The target was the protein component of ribonuclease P from a gammaproteobacterium, part of the enzyme that trims precursor tRNAs.

Target sequence: MGQPRNPARKPGGLTRAQRLTKRTEFDSILQDADIRLTRFPVRLVAKANTLGFARLGTIVAKRNVRSAVDRNRVRRLLREWFRAHADRFRSYDIVLFVRDYSKPGDQLKATLENVLQDWDRRINKLGT

Starting nanobody: EVQLVESGGGLVQAGGSLRLSCVASGIDIESDLMAWYRQPPGNERDWVATIVDDDTTYADSVKGRFTVSRDNAKNTLYLQMNSLEPEDTATYYCWDFMNDIWGQGTLVTVSS

Predicted starting complex, target first:
């Protein structure tokens, strides 16, 4: 289960409602996603929800990210990115998976920009 | 070439145990997200279990009876199935999340 790292510490963080907190919610999205996008080392999967807003779960794999501090830094970057673009994710539950992470932040940010462009194209095709 | 090959299926009596294997080639499963699914005869494919790093989760119907694990040296994913019931009869598939690749499946039949 993904755990928040002190959700009351920053006013700009994700609200509790915007987080996927139950492991069954993660597993449901991973198994039965409506949208699957891949830009190595990032994979985004998403499943429509009925909440009227998007929620986020993150999975940061340990391969090449040995330090827990570094993994938490990546998770924070993912959450900040999601928050900045939350309206564009409409009413979807989103899981971001980051596998191999060989460089700090800059390369990941560029990859996330490409994922967002892919997302916009996919959503426009669905007409919703 | 990425390939997943399941094995270890067969006929087993209710209450019995069976261990399934999924040998991966062309990828390193150590840090990937891997899962087991099953497809009962005449039904849709159902999720069984997921593993990423050392973190595992299970469908409610198998919790406490099934255990997923892996041997990184053999690049192999396992599903240990205990206390098997006729409802566990299905073709079992392994799945690699990052590459979206499935194995061919291995049939498990549990007789009453």
């Amino acid at each position: 289960m993904g755990q928040p790292r002190n959700p009351a510490r920053k006013p700009g963080g994700l609200t509790r409602a915007q987080r996927l907190t139950k492991r069954t919610e993660f597993d449901s999205i991973l198994q039965d996603a409506d949208i699957r996008l891949t830009r190595f080392p990032v994979r985004l999967v998403a499943k429509a929800n009925t909440l009227g807003f998007a929620r986020l779960g993150t999975i940061v794999a340990k391969r090449n990210v040995r330090s827990a501090v570094d993994r938490n830094r990546v998770r924070r970057l993912l959450r900040e990115w999601f928050r900045a673009h939350a309206d564009r994710f409409r009413s979807y539950d989103i899981v971001l998976f980051v596998r191999d992470y060989s460089k700090p932040g800059d390369q990941l940010k560029a990859t996330l920009e490409n994922v967002l462009q892919d997302w916009d194209r996919r959503i426009n095709k669905l007409g919703t | 070439e990425v390939q997943l090959v399941e094995s270890g299926g067969g006929l087993v009596q209710a209450g019995g145990s069976l261990r399934l294997s999924c040998v991966a080639s062309g990828i390193d499963i150590e840090s990937d997200l891997m899962a087991w699914y099953r497809q009962p005869p005449g039904n849709e494919r159902d999720w069984v279990a997921t593993i990423v790093d050392d973190d595992t989760t299970y469908a409610d119907s198998v919790k406490g009876r099934f255990t997923v694990s892996r041997d990184n040296a053999k690049n192999t994913l396992y599903l240990q199935m205990n206390s098997l019931e006729p409802e566990d009869t299905a073709t079992y598939y392994c799945w690699d999340f990052m590459n979206d690749i499935w194995g061919q499946g291995t049939l498990v039949t549990v007789s009453s």

The site on the target spanned a helix (R23, D27, L30, Q31), strands bearing hydrophobic residues and arginines (V45, I59, F97, R43, R99), and loops around F40 and R63. Numbering runs sequentially along each chain, without an antibody scheme. All structures and outcomes here are model predictions, plausible but never checked by experiment.

## Mutant 1

The first mutation was L to I at position 33, in CDR1, where leucine touched target L30. The mutant was a better predicted binder than the start and was kept. Isoleucine also reached target I59 and F97, suggesting that its branching fitted this hydrophobic patch better. Binder D32 lost its salt bridge to target R99, and binder W47 its contact with target D27.

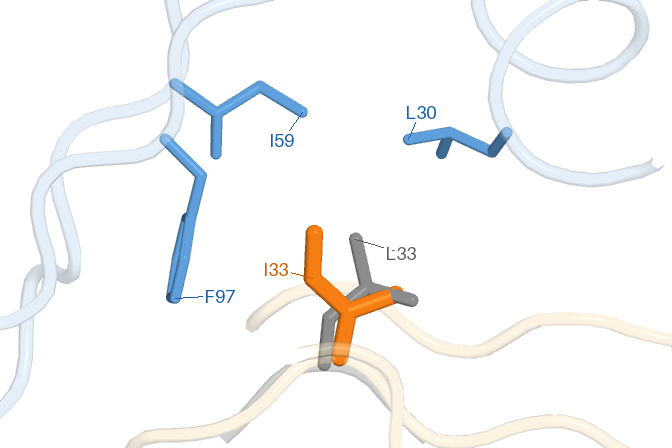
L to I at position 33 beside target L30, I59 and F97, with the old side chain gray, the new one orange and target residues blue. In every panel, a dashed line is a polar contact in that particular model; only those that persist from model to model count as bonds in the text.

## Mutant 2

In CDR2, D to Y at position 55 replaced an aspartate that lay against target R23 in a salt bridge. It underperformed badly in silico. The model could not place the binder reliably, perhaps because of the lost charge or the added bulk.

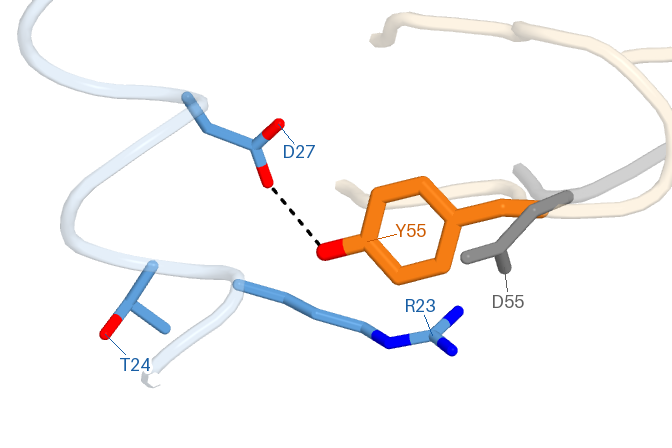
D to Y at position 55, with target R23, T24 and D27.

## Mutant 3

T to I at position 57 altered a CDR2 threonine that touched target R23 and D27 and hydrogen-bonded to the latter. This was computed to be strongly unfavorable, and the binding geometry became uncertain. Isoleucine has no hydroxyl, which probably mattered between these charged residues.

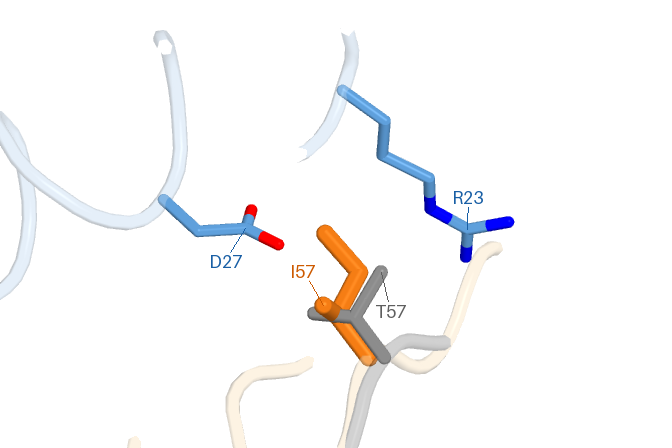
T to I at position 57, with target R23 and D27.

## Mutant 4

I to A at position 33 shortened the side chain resting on target L30, I59 and F97. The mutant was far inferior by the score and gave no dependable complex. A methyl group was presumably too small to cover the patch.

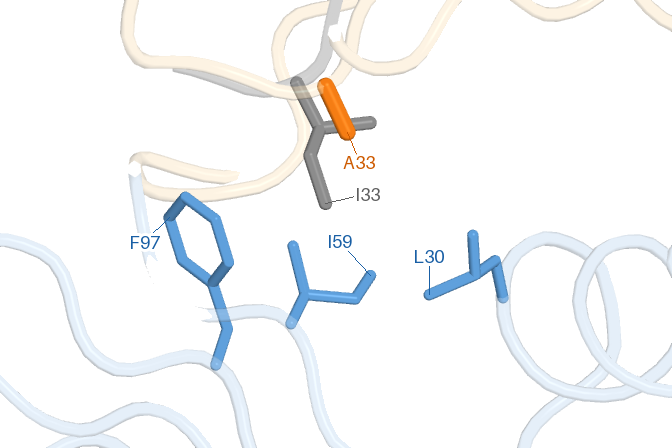
I to A at position 33, with target L30, I59 and F97.

## Mutant 5

D to S at position 55 changed the salt-bridge partner of target R23. The score was about level, and aspartate stayed. Serine hydrogen-bonded to that arginine, so a small polar group seemed sufficient, and tyrosine's trouble was more likely its bulk.

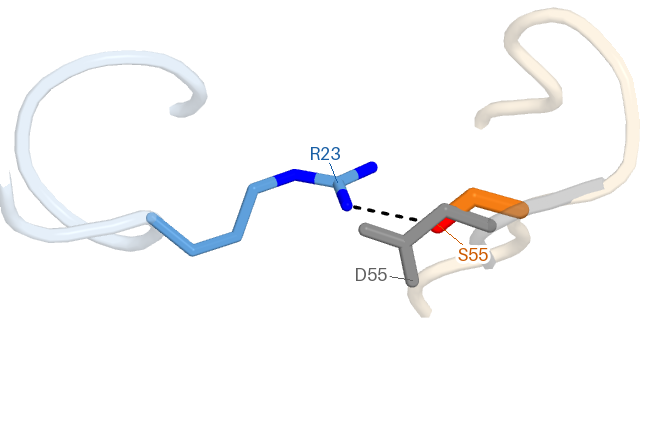
D to S at position 55, with target R23.

## Mutant 6

In CDR1, S to D at position 31 replaced a serine that touched target R63 and hydrogen-bonded to target R99. The result was a much poorer predicted binder, with no trustworthy placement. Nearby arginines might have been expected to welcome an acid, but space may have been too tight.

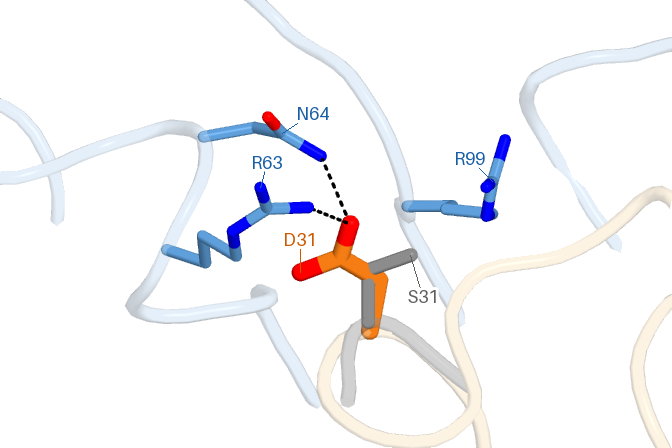
S to D at position 31, with target R63, N64 and R99.

## Mutant 7

This mutant combined S to K at position 31 with F to S at position 97. The serine had met target R63 and R99. The CDR3 phenylalanine had rested on target L30, R43, V45 and F97, its backbone hydrogen-bonded to R43. The pair was computed to be highly unfavorable and left the complex ill-defined. Lysine among arginines or the missing ring could each have been responsible.

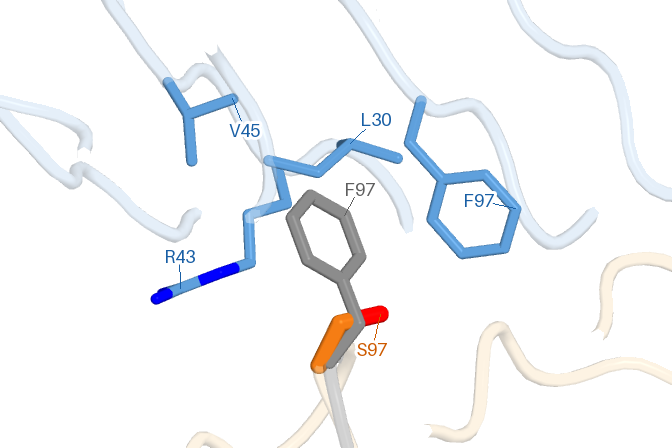
F to S at position 97, laid onto the earlier design's pose, with target L30, R43, V45 and F97.

## Mutant 8

F to L at position 97 put an aliphatic side chain where the ring had met target L30, R43, V45 and F97. In silico, it underperformed by a wide margin, without a convincing binding mode. Hydrophobicity alone was apparently insufficient, and the ring's size and flatness may have mattered.

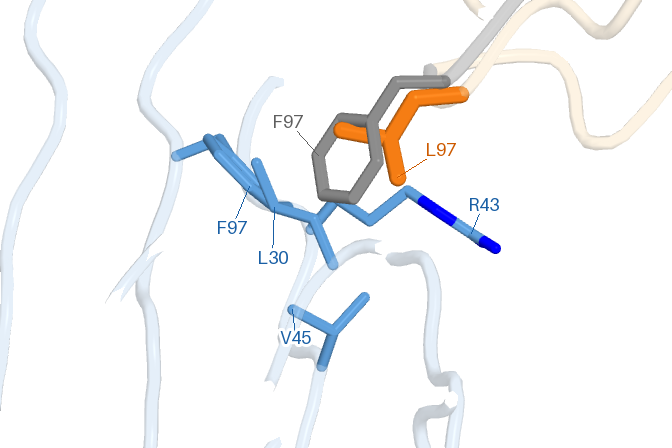
F to L at position 97, with target L30, R43, V45 and F97.

## Mutant 9

In CDR3, M to D at position 98 replaced a methionine lying against target F40, P41, R43, F97 and R99. This proved far inferior by the score, and the binder's placement was unresolved. A short, charged group probably suited the nonpolar surface poorly, despite the flanking arginines.

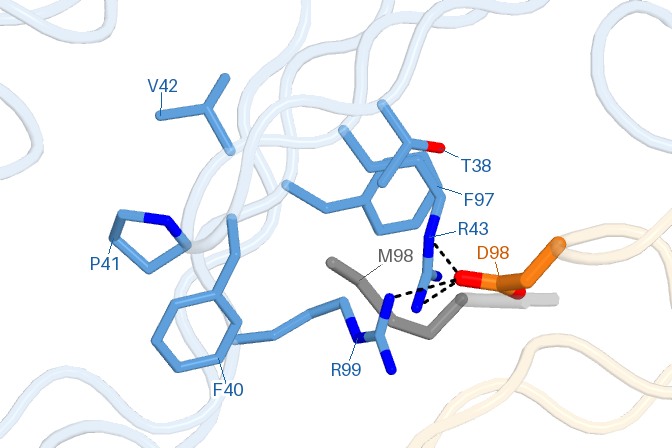
M to D at position 98, with target residues including F40, P41, R43, F97 and R99.

## Mutant 10

D to N at position 28, in CDR1, came with V to L at position 52, in CDR2. The aspartate had only grazed target R63 and R99, and the valine target R23 and I59. Predicted binding was essentially unchanged, and neither was kept. Binder N28 made a backbone hydrogen bond to target R99 and binder L52 settled against target I59, without evident net benefit.

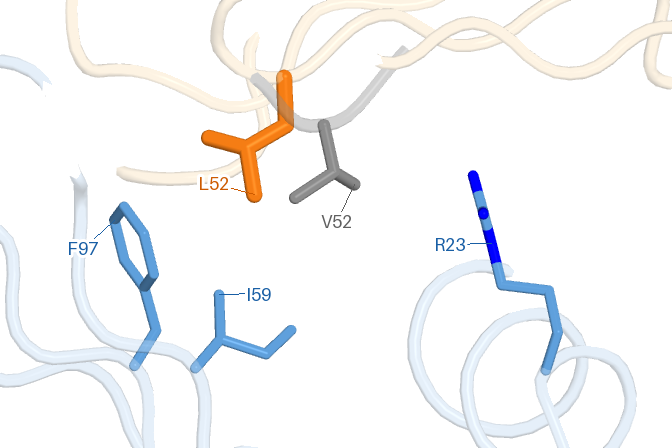
V to L at position 52, with target R23, I59 and F97.

## Mutant 11

T to W at position 50 enlarged a CDR2 residue that just brushed target R23. The mutant was a poorer predicted binder, and its orientation was uncertain. There may have been too little room for an indole beside the target helix.

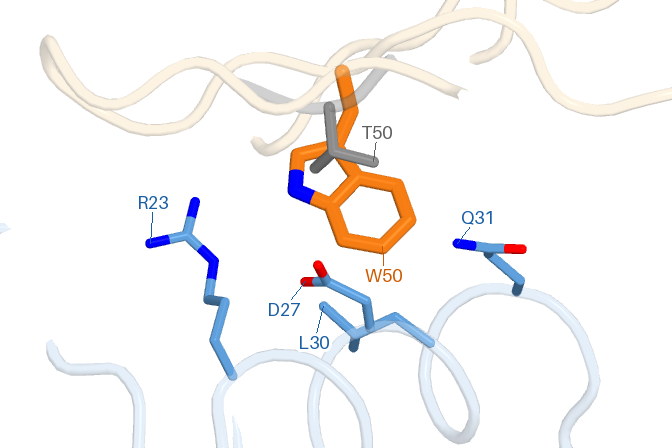
T to W at position 50, with target R23, D27, L30 and Q31.

## Mutant 12

S to A at position 31 removed the hydroxyl from the residue touching target R63 and hydrogen-bonding to target R99. It outperformed the best design so far in silico and was carried forward. Alanine nestled against both arginines, and binder D28 gained a salt bridge to target R63. Small size seemed to count for more than polarity here.

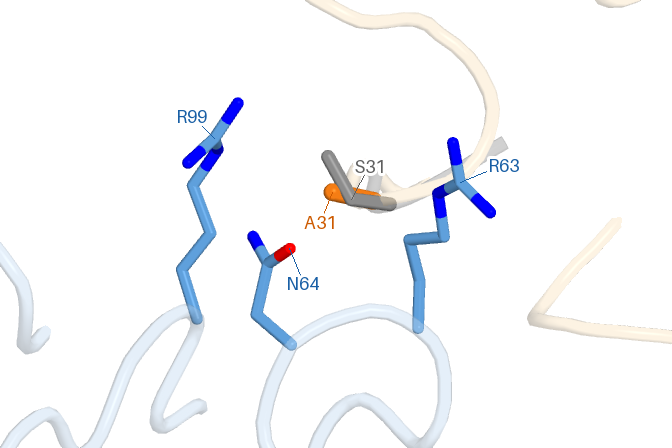
S to A at position 31, with target R63, N64 and R99.

## Mutant 13

T to S at position 57 trimmed a methyl from the residue touching target R23 and hydrogen-bonding to target D27. The computed effect was roughly neutral, so threonine remained. Serine hydrogen-bonded to both residues, supporting the idea that the hydroxyl was what isoleucine had lacked.

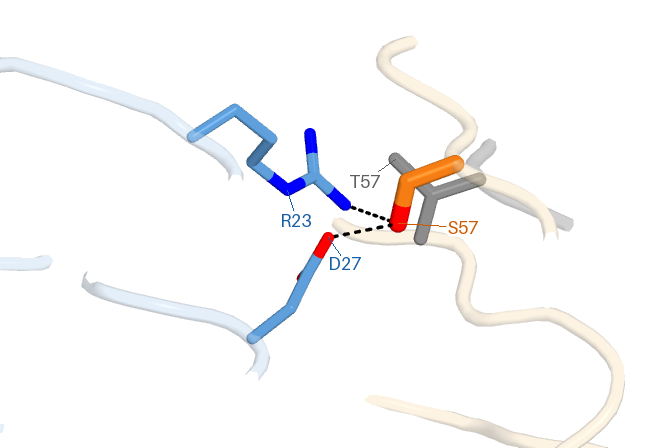
T to S at position 57, with target R23 and D27.

## Mutant 14

D to S at position 28 changed the aspartate now paired with target R63. The mutation was computed to be unfavorable. Serine made a backbone hydrogen bond to target R99, while target R63 paired with binder D54 and lost contact with binder A31. That rearrangement apparently did not make up for the original salt bridge.

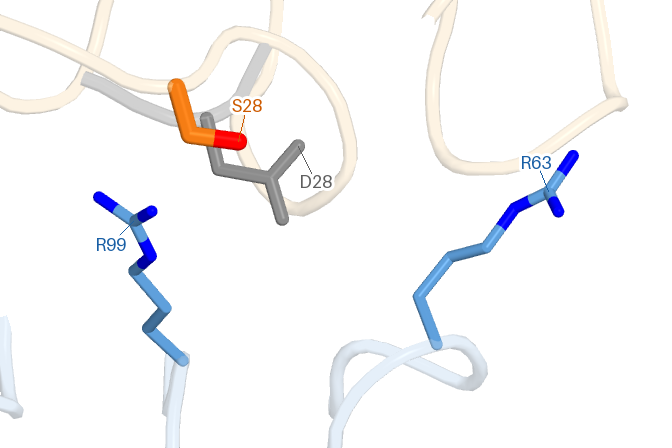
D to S at position 28, with target R63 and R99.

## Mutant 15

D to F at position 55 exchanged the acid paired with target R23 for a ring. By the score, it was markedly inferior. Phenylalanine lay against the arginine without a polar bond. Taken with tyrosine and serine, this suggested that large aromatics were a poor fit here.

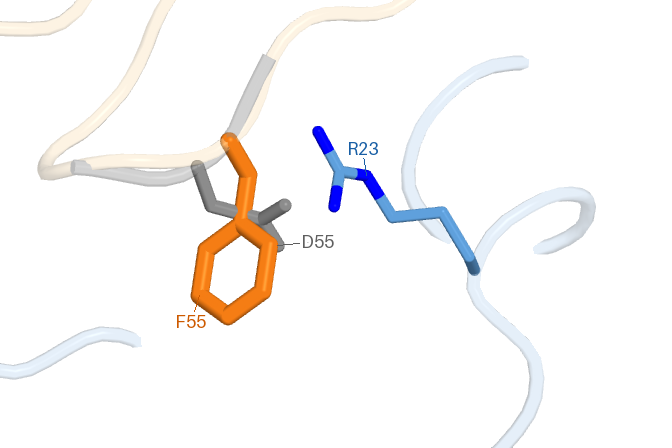
D to F at position 55, with target R23.

## Mutant 16

F to W at position 97 enlarged the ring seated on target L30, R43, V45 and F97. Predicted binding was much poorer, and no reliable complex emerged. Since leucine had also fared badly, this spot seemed closely matched to phenylalanine.

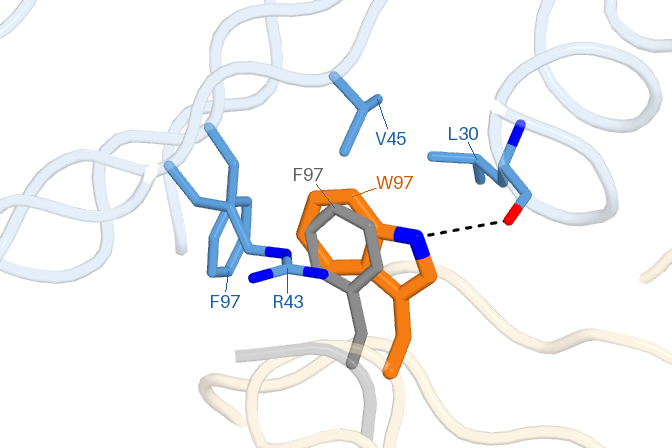
F to W at position 97, with target L30, R43, V45 and F97.

## Mutant 17

M to W at position 98 replaced the methionine on target F40, P41, R43, F97 and R99. The mutant was superior by the score and became the best design so far. Tryptophan kept those contacts and added target T38 and V42, probably covering the surface more fully. Binder A31 gained a backbone hydrogen bond to target R99, while binder D55 lost its salt bridge to target R23.

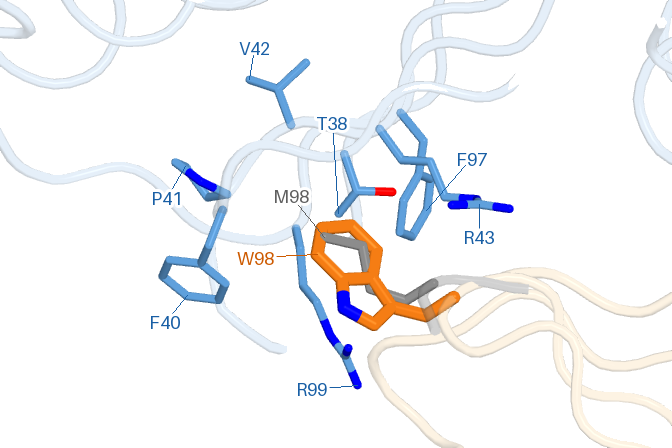
M to W at position 98, with target T38, F40, P41, V42, R43, F97 and R99.

## Mutant 18

In CDR2, D to E at position 53 was combined with T to S at position 57. The aspartate had touched target K62 and hydrogen-bonded to its backbone, and the threonine had met target R23 and D27. Together they were computed to be favorable, and both were kept.

Glutamate retained the backbone bond and lay against target A61, serine hydrogen-bonded to target R23 and D27, and binder A31 gained a backbone hydrogen bond to target N64. Serine's earlier neutrality hinted at a benefit from glutamate's reach, but glutamate was never tried alone.

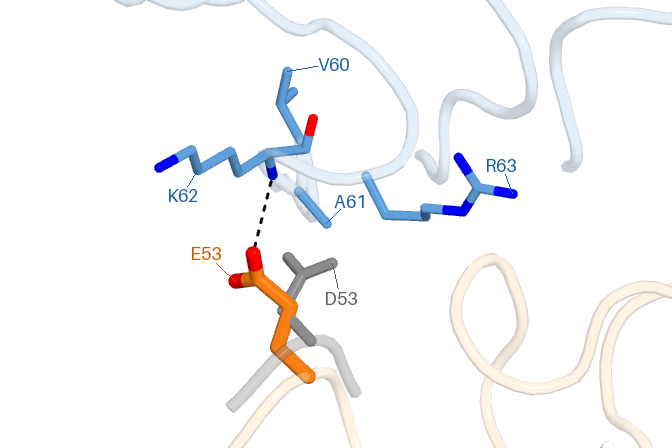
D to E at position 53, with target V60, A61, K62 and R63.

## The final design

Mutant 18 was the best overall, carrying A31, I33, E53, S57 and W98. It was a far better predicted binder than the start, with a confidently modelled interface.

Final sequence: EVQLVESGGGLVQAGGSLRLSCVASGIDIEADIMAWYRQPPGNERDWVATIVEDDTSYADSVKGRFTVSRDNAKNTLYLQMNSLEPEDTATYYCWDFWNDIWGQGTLVTVSS

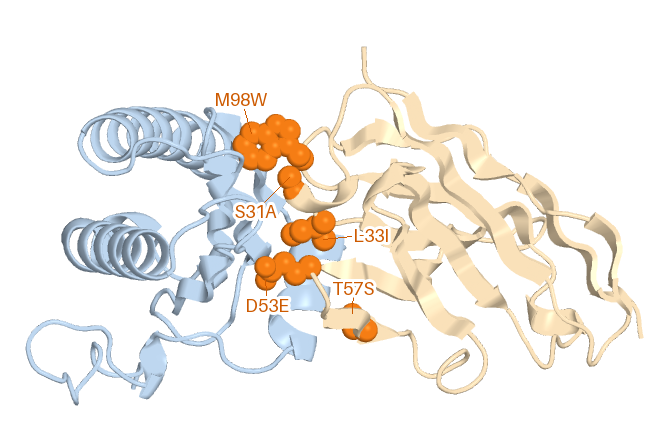
The final complex, with the target pale blue, the binder pale orange and side chains that differ from the start as orange spheres.

## What the target wants

The predictions favored a hydrophobic center: binder I33 on target L30 and F97, binder F97 on target L30, R43, V45 and F97, and the broad ring of binder W98 across target T38, F40 to R43, F97 and R99.

Around it, they favored alanine at binder position 31 and a hydroxyl at 57, facing target R23 and D27. Acids lined the final rim, with binder D28 and E30 pairing with target R63, binder D32 with target R99, and binder D100 with target R36 and R43. Binder E53 bonded to the backbone of target K62. Of the acids in those salt bridges, only D28 was varied.

The predictions disfavored shrinking binder position 33 to alanine, leucine or tryptophan at 97, isoleucine at 57, and large aromatics at 50 or 55. They also disfavored aspartate at 31 or 98, so a neighboring arginine alone was no reason to add an acid.